Mutating a nanobody against flavodoxin

The target was flavodoxin from Clostridium saccharobutylicum.

Target sequence: MKISILYSSKTGKTERVAKLIEEGVKRSGNIEVKTMNLDAVDKKFLQESEGIIFGTPTYYANISWEMKKWIDESSEFNLEGKLGAAFSTANSIAGGSDIALLTILNHLMVKGMLVYSGGVAFGKPKTHLGYVHINEIQENEDENARIFGERIANKVKQIF

Starting nanobody, numbered sequentially along the chain: EVQLVESGGGVVQPGGSLRLSCAASGFTFDTYYMSWVRQAPGKGPEWVSWIYLKDGTTFYADSVKGRFTISRDNSKNTLYLQMNSLRPEDTALYYCATDDSYSDEFLSSSQGTLVTVSS

Predicted starting complex, target first:
Amino acid sequence: MKISILYSSKTGKTERVAKLIEEGVKRSGNIEVKTMNLDAVDKKFLQESEGIIFGTPTYYANISWEMKKWIDESSEFNLEGKLGAAFSTANSIAGGSDIALLTILNHLMVKGMLVYSGGVAFGKPKTHLGYVHINEIQENEDENARIFGERIANKVKQIF
Amino acid sequence: EVQLVESGGGVVQPGGSLRLSCAASGFTFDTYYMSWVRQAPGKGPEWVSWIYLKDGTTFYADSVKGRFTISRDNSKNTLYLQMNSLRPEDTALYYCATDDSYSDEFLSSSQGTLVTVSS
């Protein structure tokens, strides 16, 4: 089984979070995972993936322009029936990241993906719409990113 | 006002080393992220490495990992980039930048110092 992690990052902050989520996916076991910048996607690996995790910084309460462009131009991929999930980076709590997550999830549903937030059934972190990495929150944020990745990987194995 | 002044650029042969410095003023040094960014001729900016000044956490682009080392001296408000095993593709304008955010956007940047790697 394969999982792709796709991210947009200008300063490497969102990229770092994507790598932490990758560590969590690996912790689940028996999953090939590839973390890719939107400008350097391995198309074969992406098309073969059962799960895709999308990551964006929160820019003005929404997704990055690069993420929107990629999604709009992604018609060459058949995403129907794949598991989709989202994460975002933000400076502060209530910094608009829920809108960024919902924007991604809405686009994934239009593409026919099954979407999964990571859920609240497994304790902390309680990921209502996906994962948000917040600069203002202290210690354990890195582990929360790993837990999110592991939850997505576990869900992929459950469904597929 | 935030001011960033870099130095240490120059011409070096492949396999050589350089050390860049960035002197910072106009902000509380220990509450920001600082980054090295490079721009090769005809290319867009590429972040190279960053450090969180509060706790010293570092992160590196894959293209430089194992060859470059970011560090800081908080007593001198100075950021450093030690560049080892330099390659022709490392040729670029290098500048330092600051931000206080995981919103993945720079607040301030320096003008840049040219690093040329050629034989």

All structures and effects on binding described here came from a model that predicts structures, and none was measured in a laboratory.

1. The first design carried D99Q, in the binder's third complementarity-determining region (CDR3), and the mutation was predicted to be harmful. Glutamine removed a negative charge and lengthened the side chain. Neither version could be placed reliably on the target, so no contact explained the result. The starting nanobody remained the template, the best design so far and the basis for the next mutation.

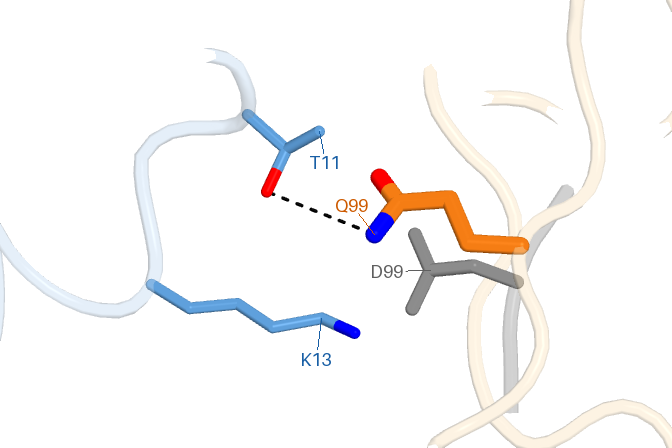
D99Q is shown with target Thr11 and Lys13, with the old side chain in gray, the new one in orange and target residues in blue. Here and below, any dashes link polar atoms that lie close in one sampled model; the text counts only contacts that most of the models share.

2. Y102L, further along CDR3, was also predicted to be harmful. Leucine kept a hydrophobic side chain but gave up the aromatic ring and hydroxyl. With the binding mode uncertain before and after, it was unclear which feature mattered. The template kept Tyr102.

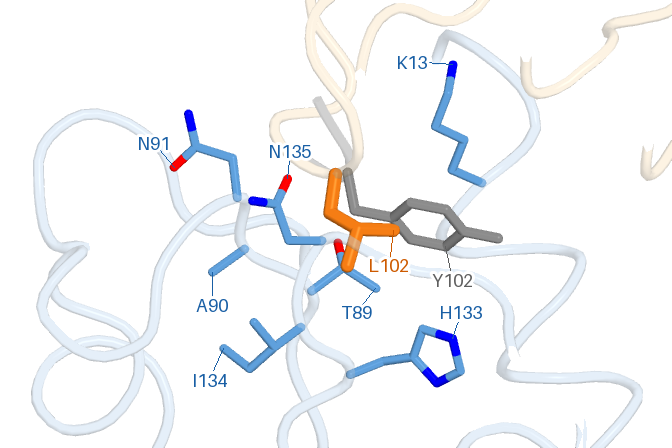
Y102L is shown with target Lys13, Thr89, Ala90, Asn91, His133, Ile134 and Asn135.

3. For K54T, in CDR2, the predicted effect was harmful. A long, positively charged side chain became a short, neutral, branched one. Again neither complex was defined well enough to supply a reason, and Lys54 stayed in the template.

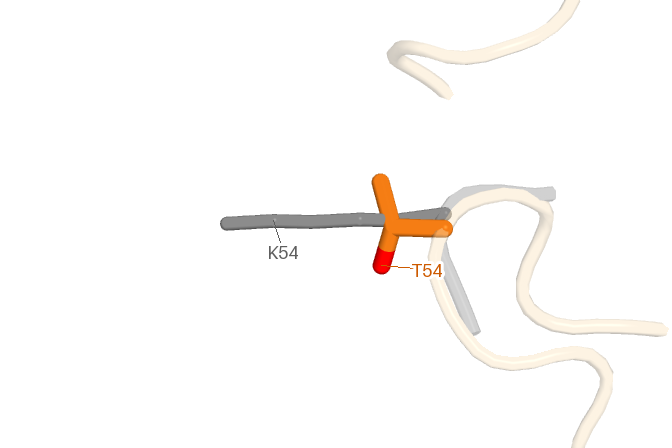
K54T is shown with the old binder laid onto the new pose and no target residue near enough to draw.

4. W50H, at the start of CDR2, came out as harmful in the prediction. Histidine offered a smaller, more polar ring than tryptophan, but there were no trustworthy contacts to compare. The mutation was dropped.

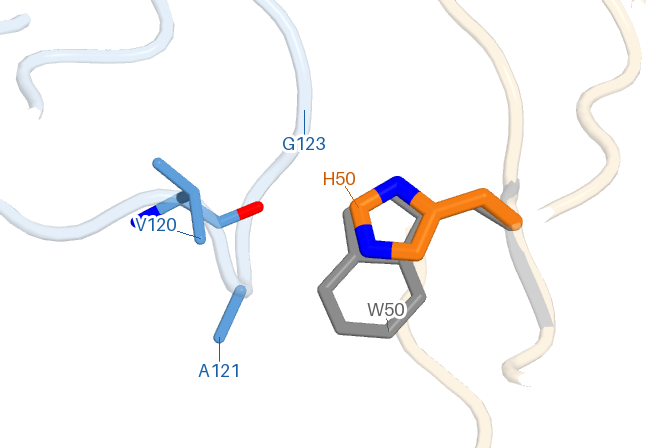
W50H is shown with target Val120, Ala121 and Gly123, with the old binder laid onto the new pose.

5. F106Y, near the end of CDR3, was predicted to be helpful. The nanobody, until then without a clear position, settled on a definite site, where its Tyr106 rested against target Thr11. The only chemical addition was a hydroxyl, which may have suited the polar surroundings, although no hydrogen bond from it appeared. This design became the template.

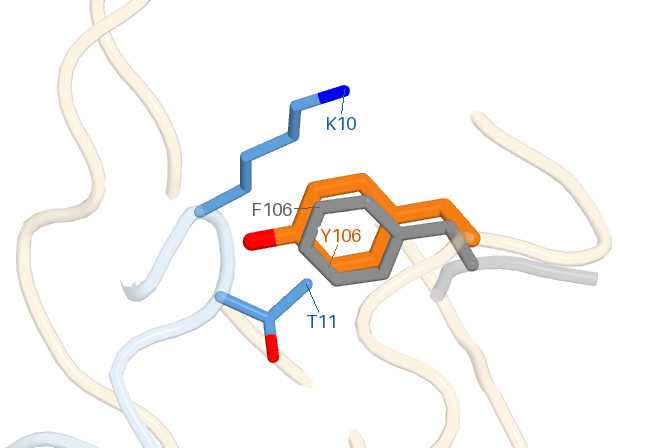
F106Y is shown with target Lys10 and Thr11.

6. The next design added Y52N, in CDR2, which was predicted to be very harmful. In the template, Tyr52 lay against target Gln138. With asparagine, the whole nanobody lost its defined placement, perhaps because a short amide could not replace the packing surface of the ring.

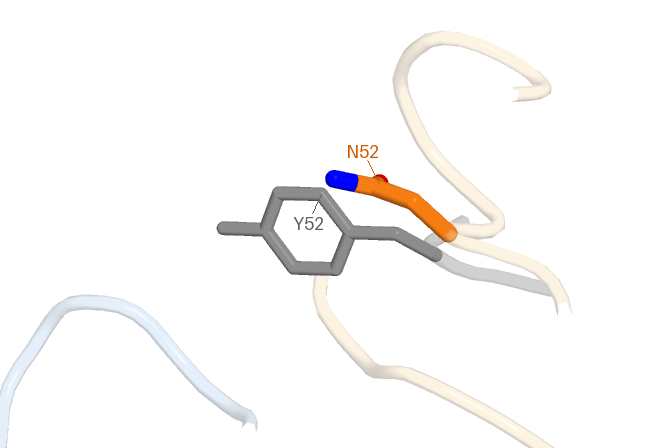
Y52N is shown with the old binder superimposed on the new pose and no target residue within drawing range.

7. Y52H, at the same position, was likewise predicted to be severely harmful. The packing against target Gln138 gave way to an unresolved binding mode. Since histidine failed along with asparagine, aromatic character alone seemed insufficient, and the size or hydroxyl of tyrosine may have mattered. The template retained Tyr52.

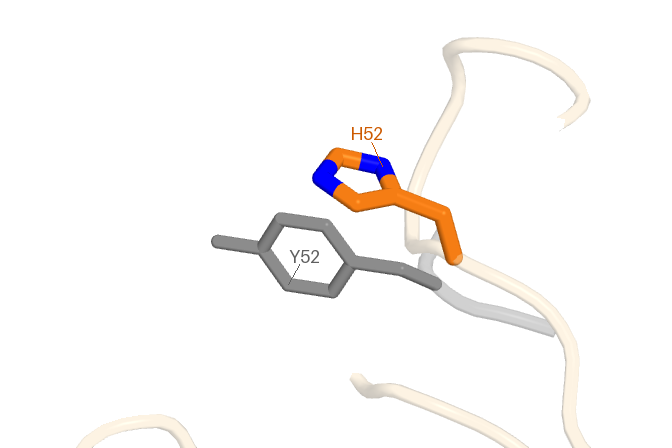
Y52H is shown with the old binder laid onto the new pose and no target residue near enough to draw.

8. D99Y returned to CDR3 and had a strongly harmful predicted effect. Binder Asp99 had formed a salt bridge with target Lys13, whereas the tyrosine design had no dependable placement. Both replacements tried here, glutamine on the earlier template and now tyrosine, were neutral and larger, which suggested a preference for a small acid opposite the lysine. The binder kept Asp99.

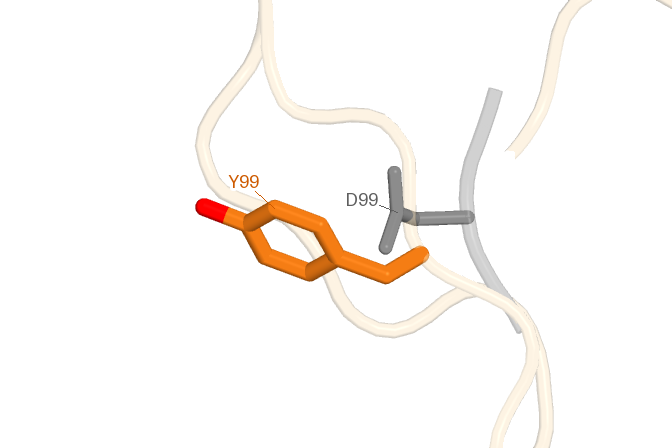
D99Y is shown with the old binder overlaid on the new pose and no target residue close enough to include.

9. S101G, in CDR3, was predicted to be helpful. Serine had only grazed target Lys13, Asn91 and Asn135, and glycine did the same, so the contacts did not explain the gain. Glycine can adopt backbone angles that are unfavorable for other residues, and it may have eased the loop's fit. The template now carried S101G/F106Y.

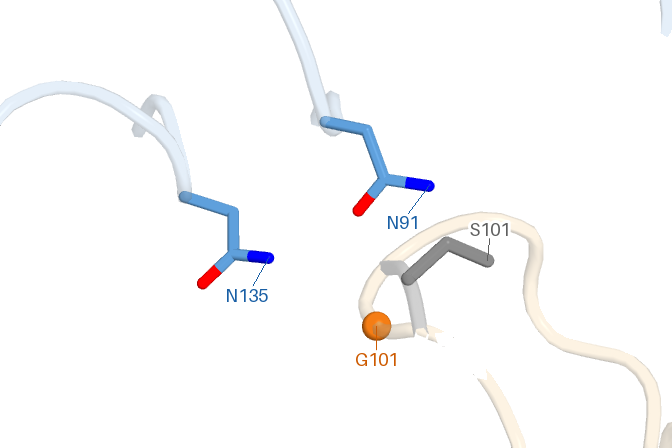
S101G is shown with target Asn91 and Asn135.

10. With W50T, the prediction was for a very harmful change. Binder Trp50 had packed against target Gly12, Lys13 and Arg16 and formed a hydrogen bond to the backbone of that glycine. Threonine left the complex poorly defined. Together with the earlier histidine result, this suggested that the site needed the broad indole ring, which combines a packing surface with a hydrogen bond donor. The template was unchanged.

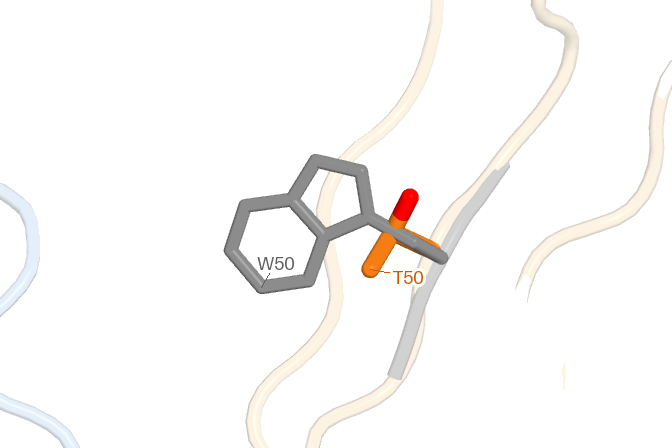
W50T is shown with the old binder superimposed on the new pose and no target residue within drawing range.

11. E105D, in CDR3, was predicted to be harmless, leaving the design about level with the template. Binder Glu105 had hydrogen-bonded to target Tyr59, and the shorter aspartate formed a salt bridge with target Lys10 instead. Elsewhere, binder Tyr33 gained a hydrogen bond to the backbone of target Asn135, while binder Asp104 gained packing against target Thr11 and a hydrogen bond from its own backbone to target Tyr59. Binder Tyr102, however, lost its packing against target Ala90. The changes apparently balanced out, and the template kept Glu105.

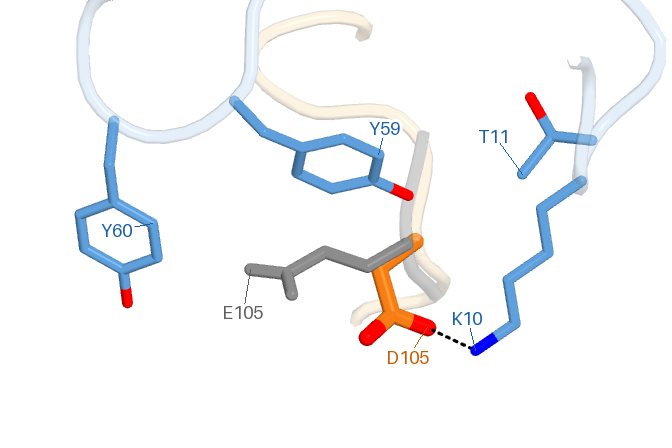
E105D is shown with target Lys10, Thr11, Tyr59 and Tyr60.

12. K54Q, in CDR2, was predicted to be highly harmful. Binder Lys54 had made no consistent contact with the target, yet the glutamine design could not be placed with any certainty. Contacts therefore gave no explanation. Threonine had also done worse here, so the lysine may have contributed indirectly through charge or loop shape, and it was retained.

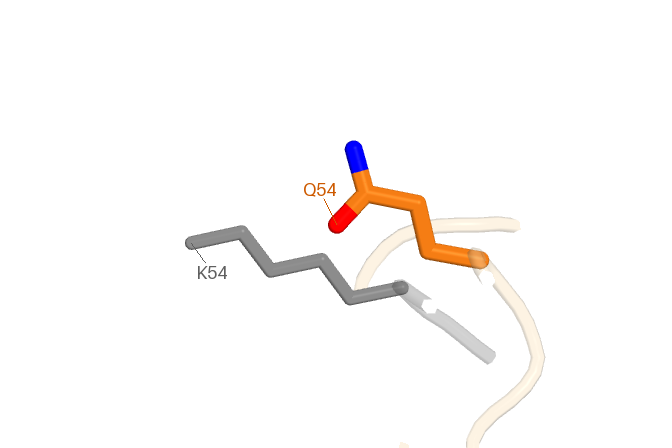
K54Q is shown with the old binder laid onto the new pose and no target residue near enough to draw.

13. A very harmful effect was predicted for D100L, in CDR3. Binder Asp100 had made only light contact with target Asn91 and Asn135, but with leucine no clear binding mode remained. A hydrophobic side chain may have been a poor neighbor for these amides, or the aspartate may have helped shape the loop. The mutation was not kept.

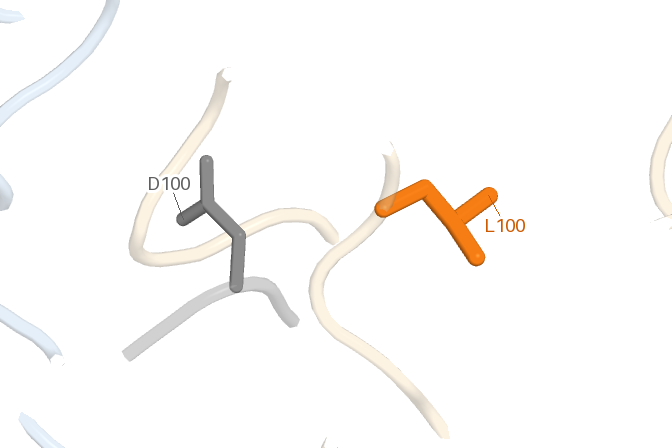
D100L is shown with the old binder overlaid on the new pose and no target residue close enough to include.

14. E105Y was predicted to be harmless but brought no real gain. The hydrogen bond from binder Glu105 to target Tyr59 was replaced by packing against the same residue. Binder Tyr52 gained packing against target Glu136, and binder Asp100 a hydrogen bond to target Asn91, but binder Asp55 came close to the like charge of target Glu136. Having accepted both a short acid and an aromatic ring, position 105 looked tolerant. The template stayed as it was.

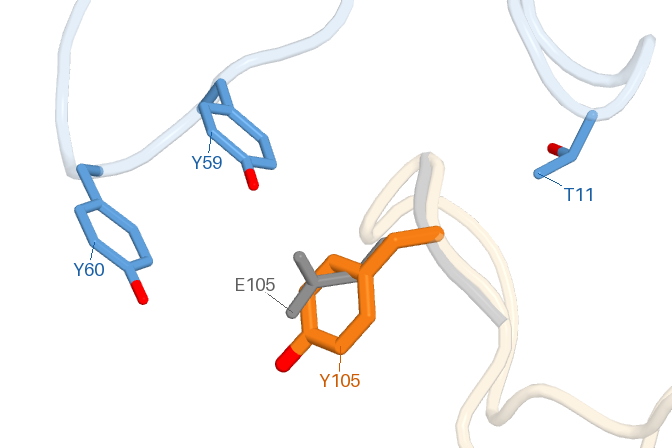
E105Y is shown with target Thr11, Tyr59 and Tyr60.

15. D104E, in CDR3, was predicted to be helpful. Binder Asp104 had packed against target Ser9, Lys10 and Pro57, with hydrogen bonds to the target's Thr11 side chain and Lys10 and Thr11 backbone. Glutamate kept those bonds and added others to target Ser9 and to both the side chain and backbone of target Thr14. Its packing partners became target Ser9, Pro57 and Tyr59, and binder Asp100 gained a hydrogen bond to target Asn91. The extra methylene probably let the carboxylate reach further into this loop, whose hydroxyls and backbone amides suit an anion. Glu104 entered the template.

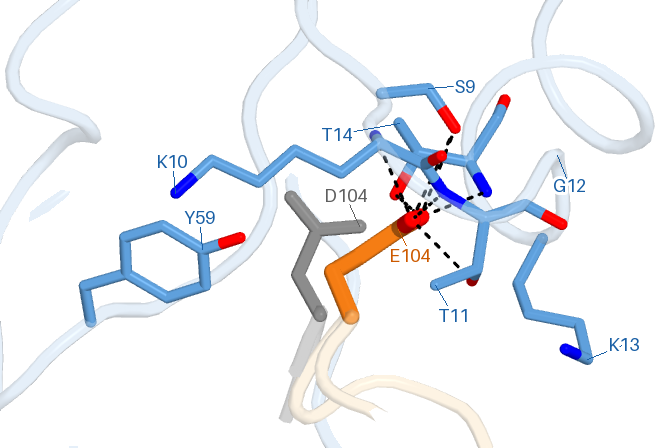
D104E is shown with target Ser9 through Thr14 and Tyr59.

16. Y33E, in CDR1, was predicted to be harmful. Binder Tyr33 had packed against target Lys13 and hydrogen-bonded to target Asn135. Glutamate kept the packing but lost the bond, and formed no salt bridge with the lysine. Binder Lys54 gained packing and a backbone hydrogen bond with target Glu136, and binder Asp62 no longer sat near the like charge of target Glu15. However, packing was lost between binder Phe59 and target Glu15, and between binder Glu104 and target Tyr59. The losses seemed to outweigh the gains, and the template kept Tyr33.

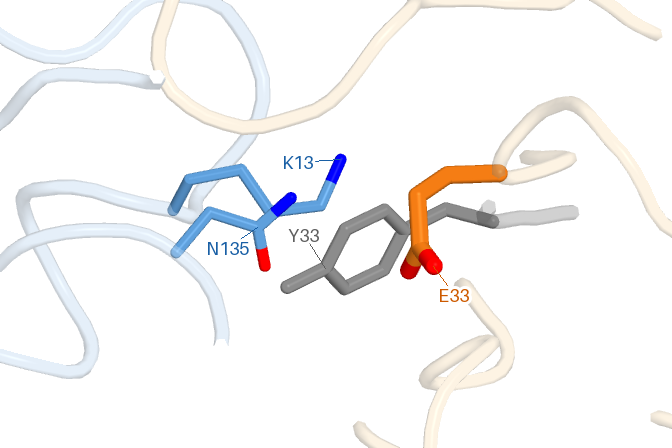
Y33E is shown with target Lys13 and Asn135.

The best design overall carried S101G/D104E/F106Y. It was predicted to be far better than the starting nanobody, although its modelled interface was only moderately certain.

Final sequence: EVQLVESGGGVVQPGGSLRLSCAASGFTFDTYYMSWVRQAPGKGPEWVSWIYLKDGTTFYADSVKGRFTISRDNSKNTLYLQMNSLRPEDTALYYCATDDGYSEEYLSSSQGTLVTVSS

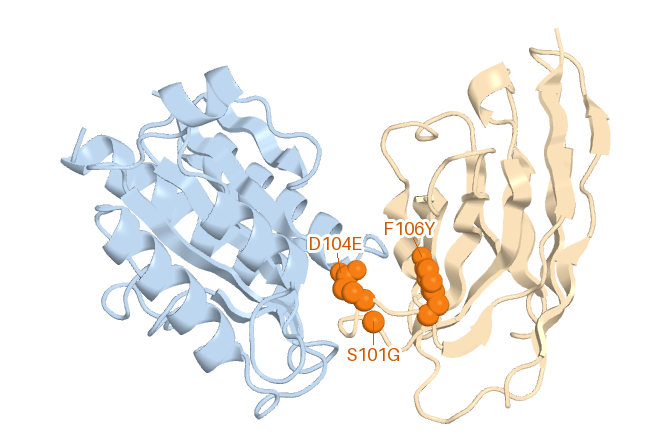
The whole final complex is shown with the target in pale blue, the binder in pale orange and the side chains that differ from the start as orange spheres.

Against this flavodoxin, the predictions favored a binder whose CDR3 engaged the target's Ser9 to Thr14 segment. That meant glutamate at 104 to reach the hydrogen bond donors there, aspartate at 99 to pair with target Lys13, and tyrosine at 106 against target Thr11. They also favored glycine at 101 and aspartate at 100, the latter bonded to target Asn91 and, through its backbone, to target Asn135. Binder Tyr102 supplied broad packing against target Lys13, Val17, Thr89, Ala90, His133 and Asn135.

Outside CDR3, the predictions favored large aromatics on the binder: Trp50 over target Gly12, Lys13 and Arg16, Tyr33 between target Lys13 and Asn135, and Tyr52, although it was not among the final contacts. Binder Trp47 also met target Thr11, Gly12 and Glu15, binder Phe59 lay against target Glu15 and Arg16, and binder Asp62 paired with target Lys19 despite the nearby target Glu15, but these positions were never varied. Binder position 105 accepted either acid or tyrosine. The changes predicted to be harmful, and so worth avoiding, were smaller replacements for the aromatics at 33, 50, 52 and 102, neutral replacements for the acids at 99 and 100, and loss of the binder's Lys54, even though it had no steady partner on the target.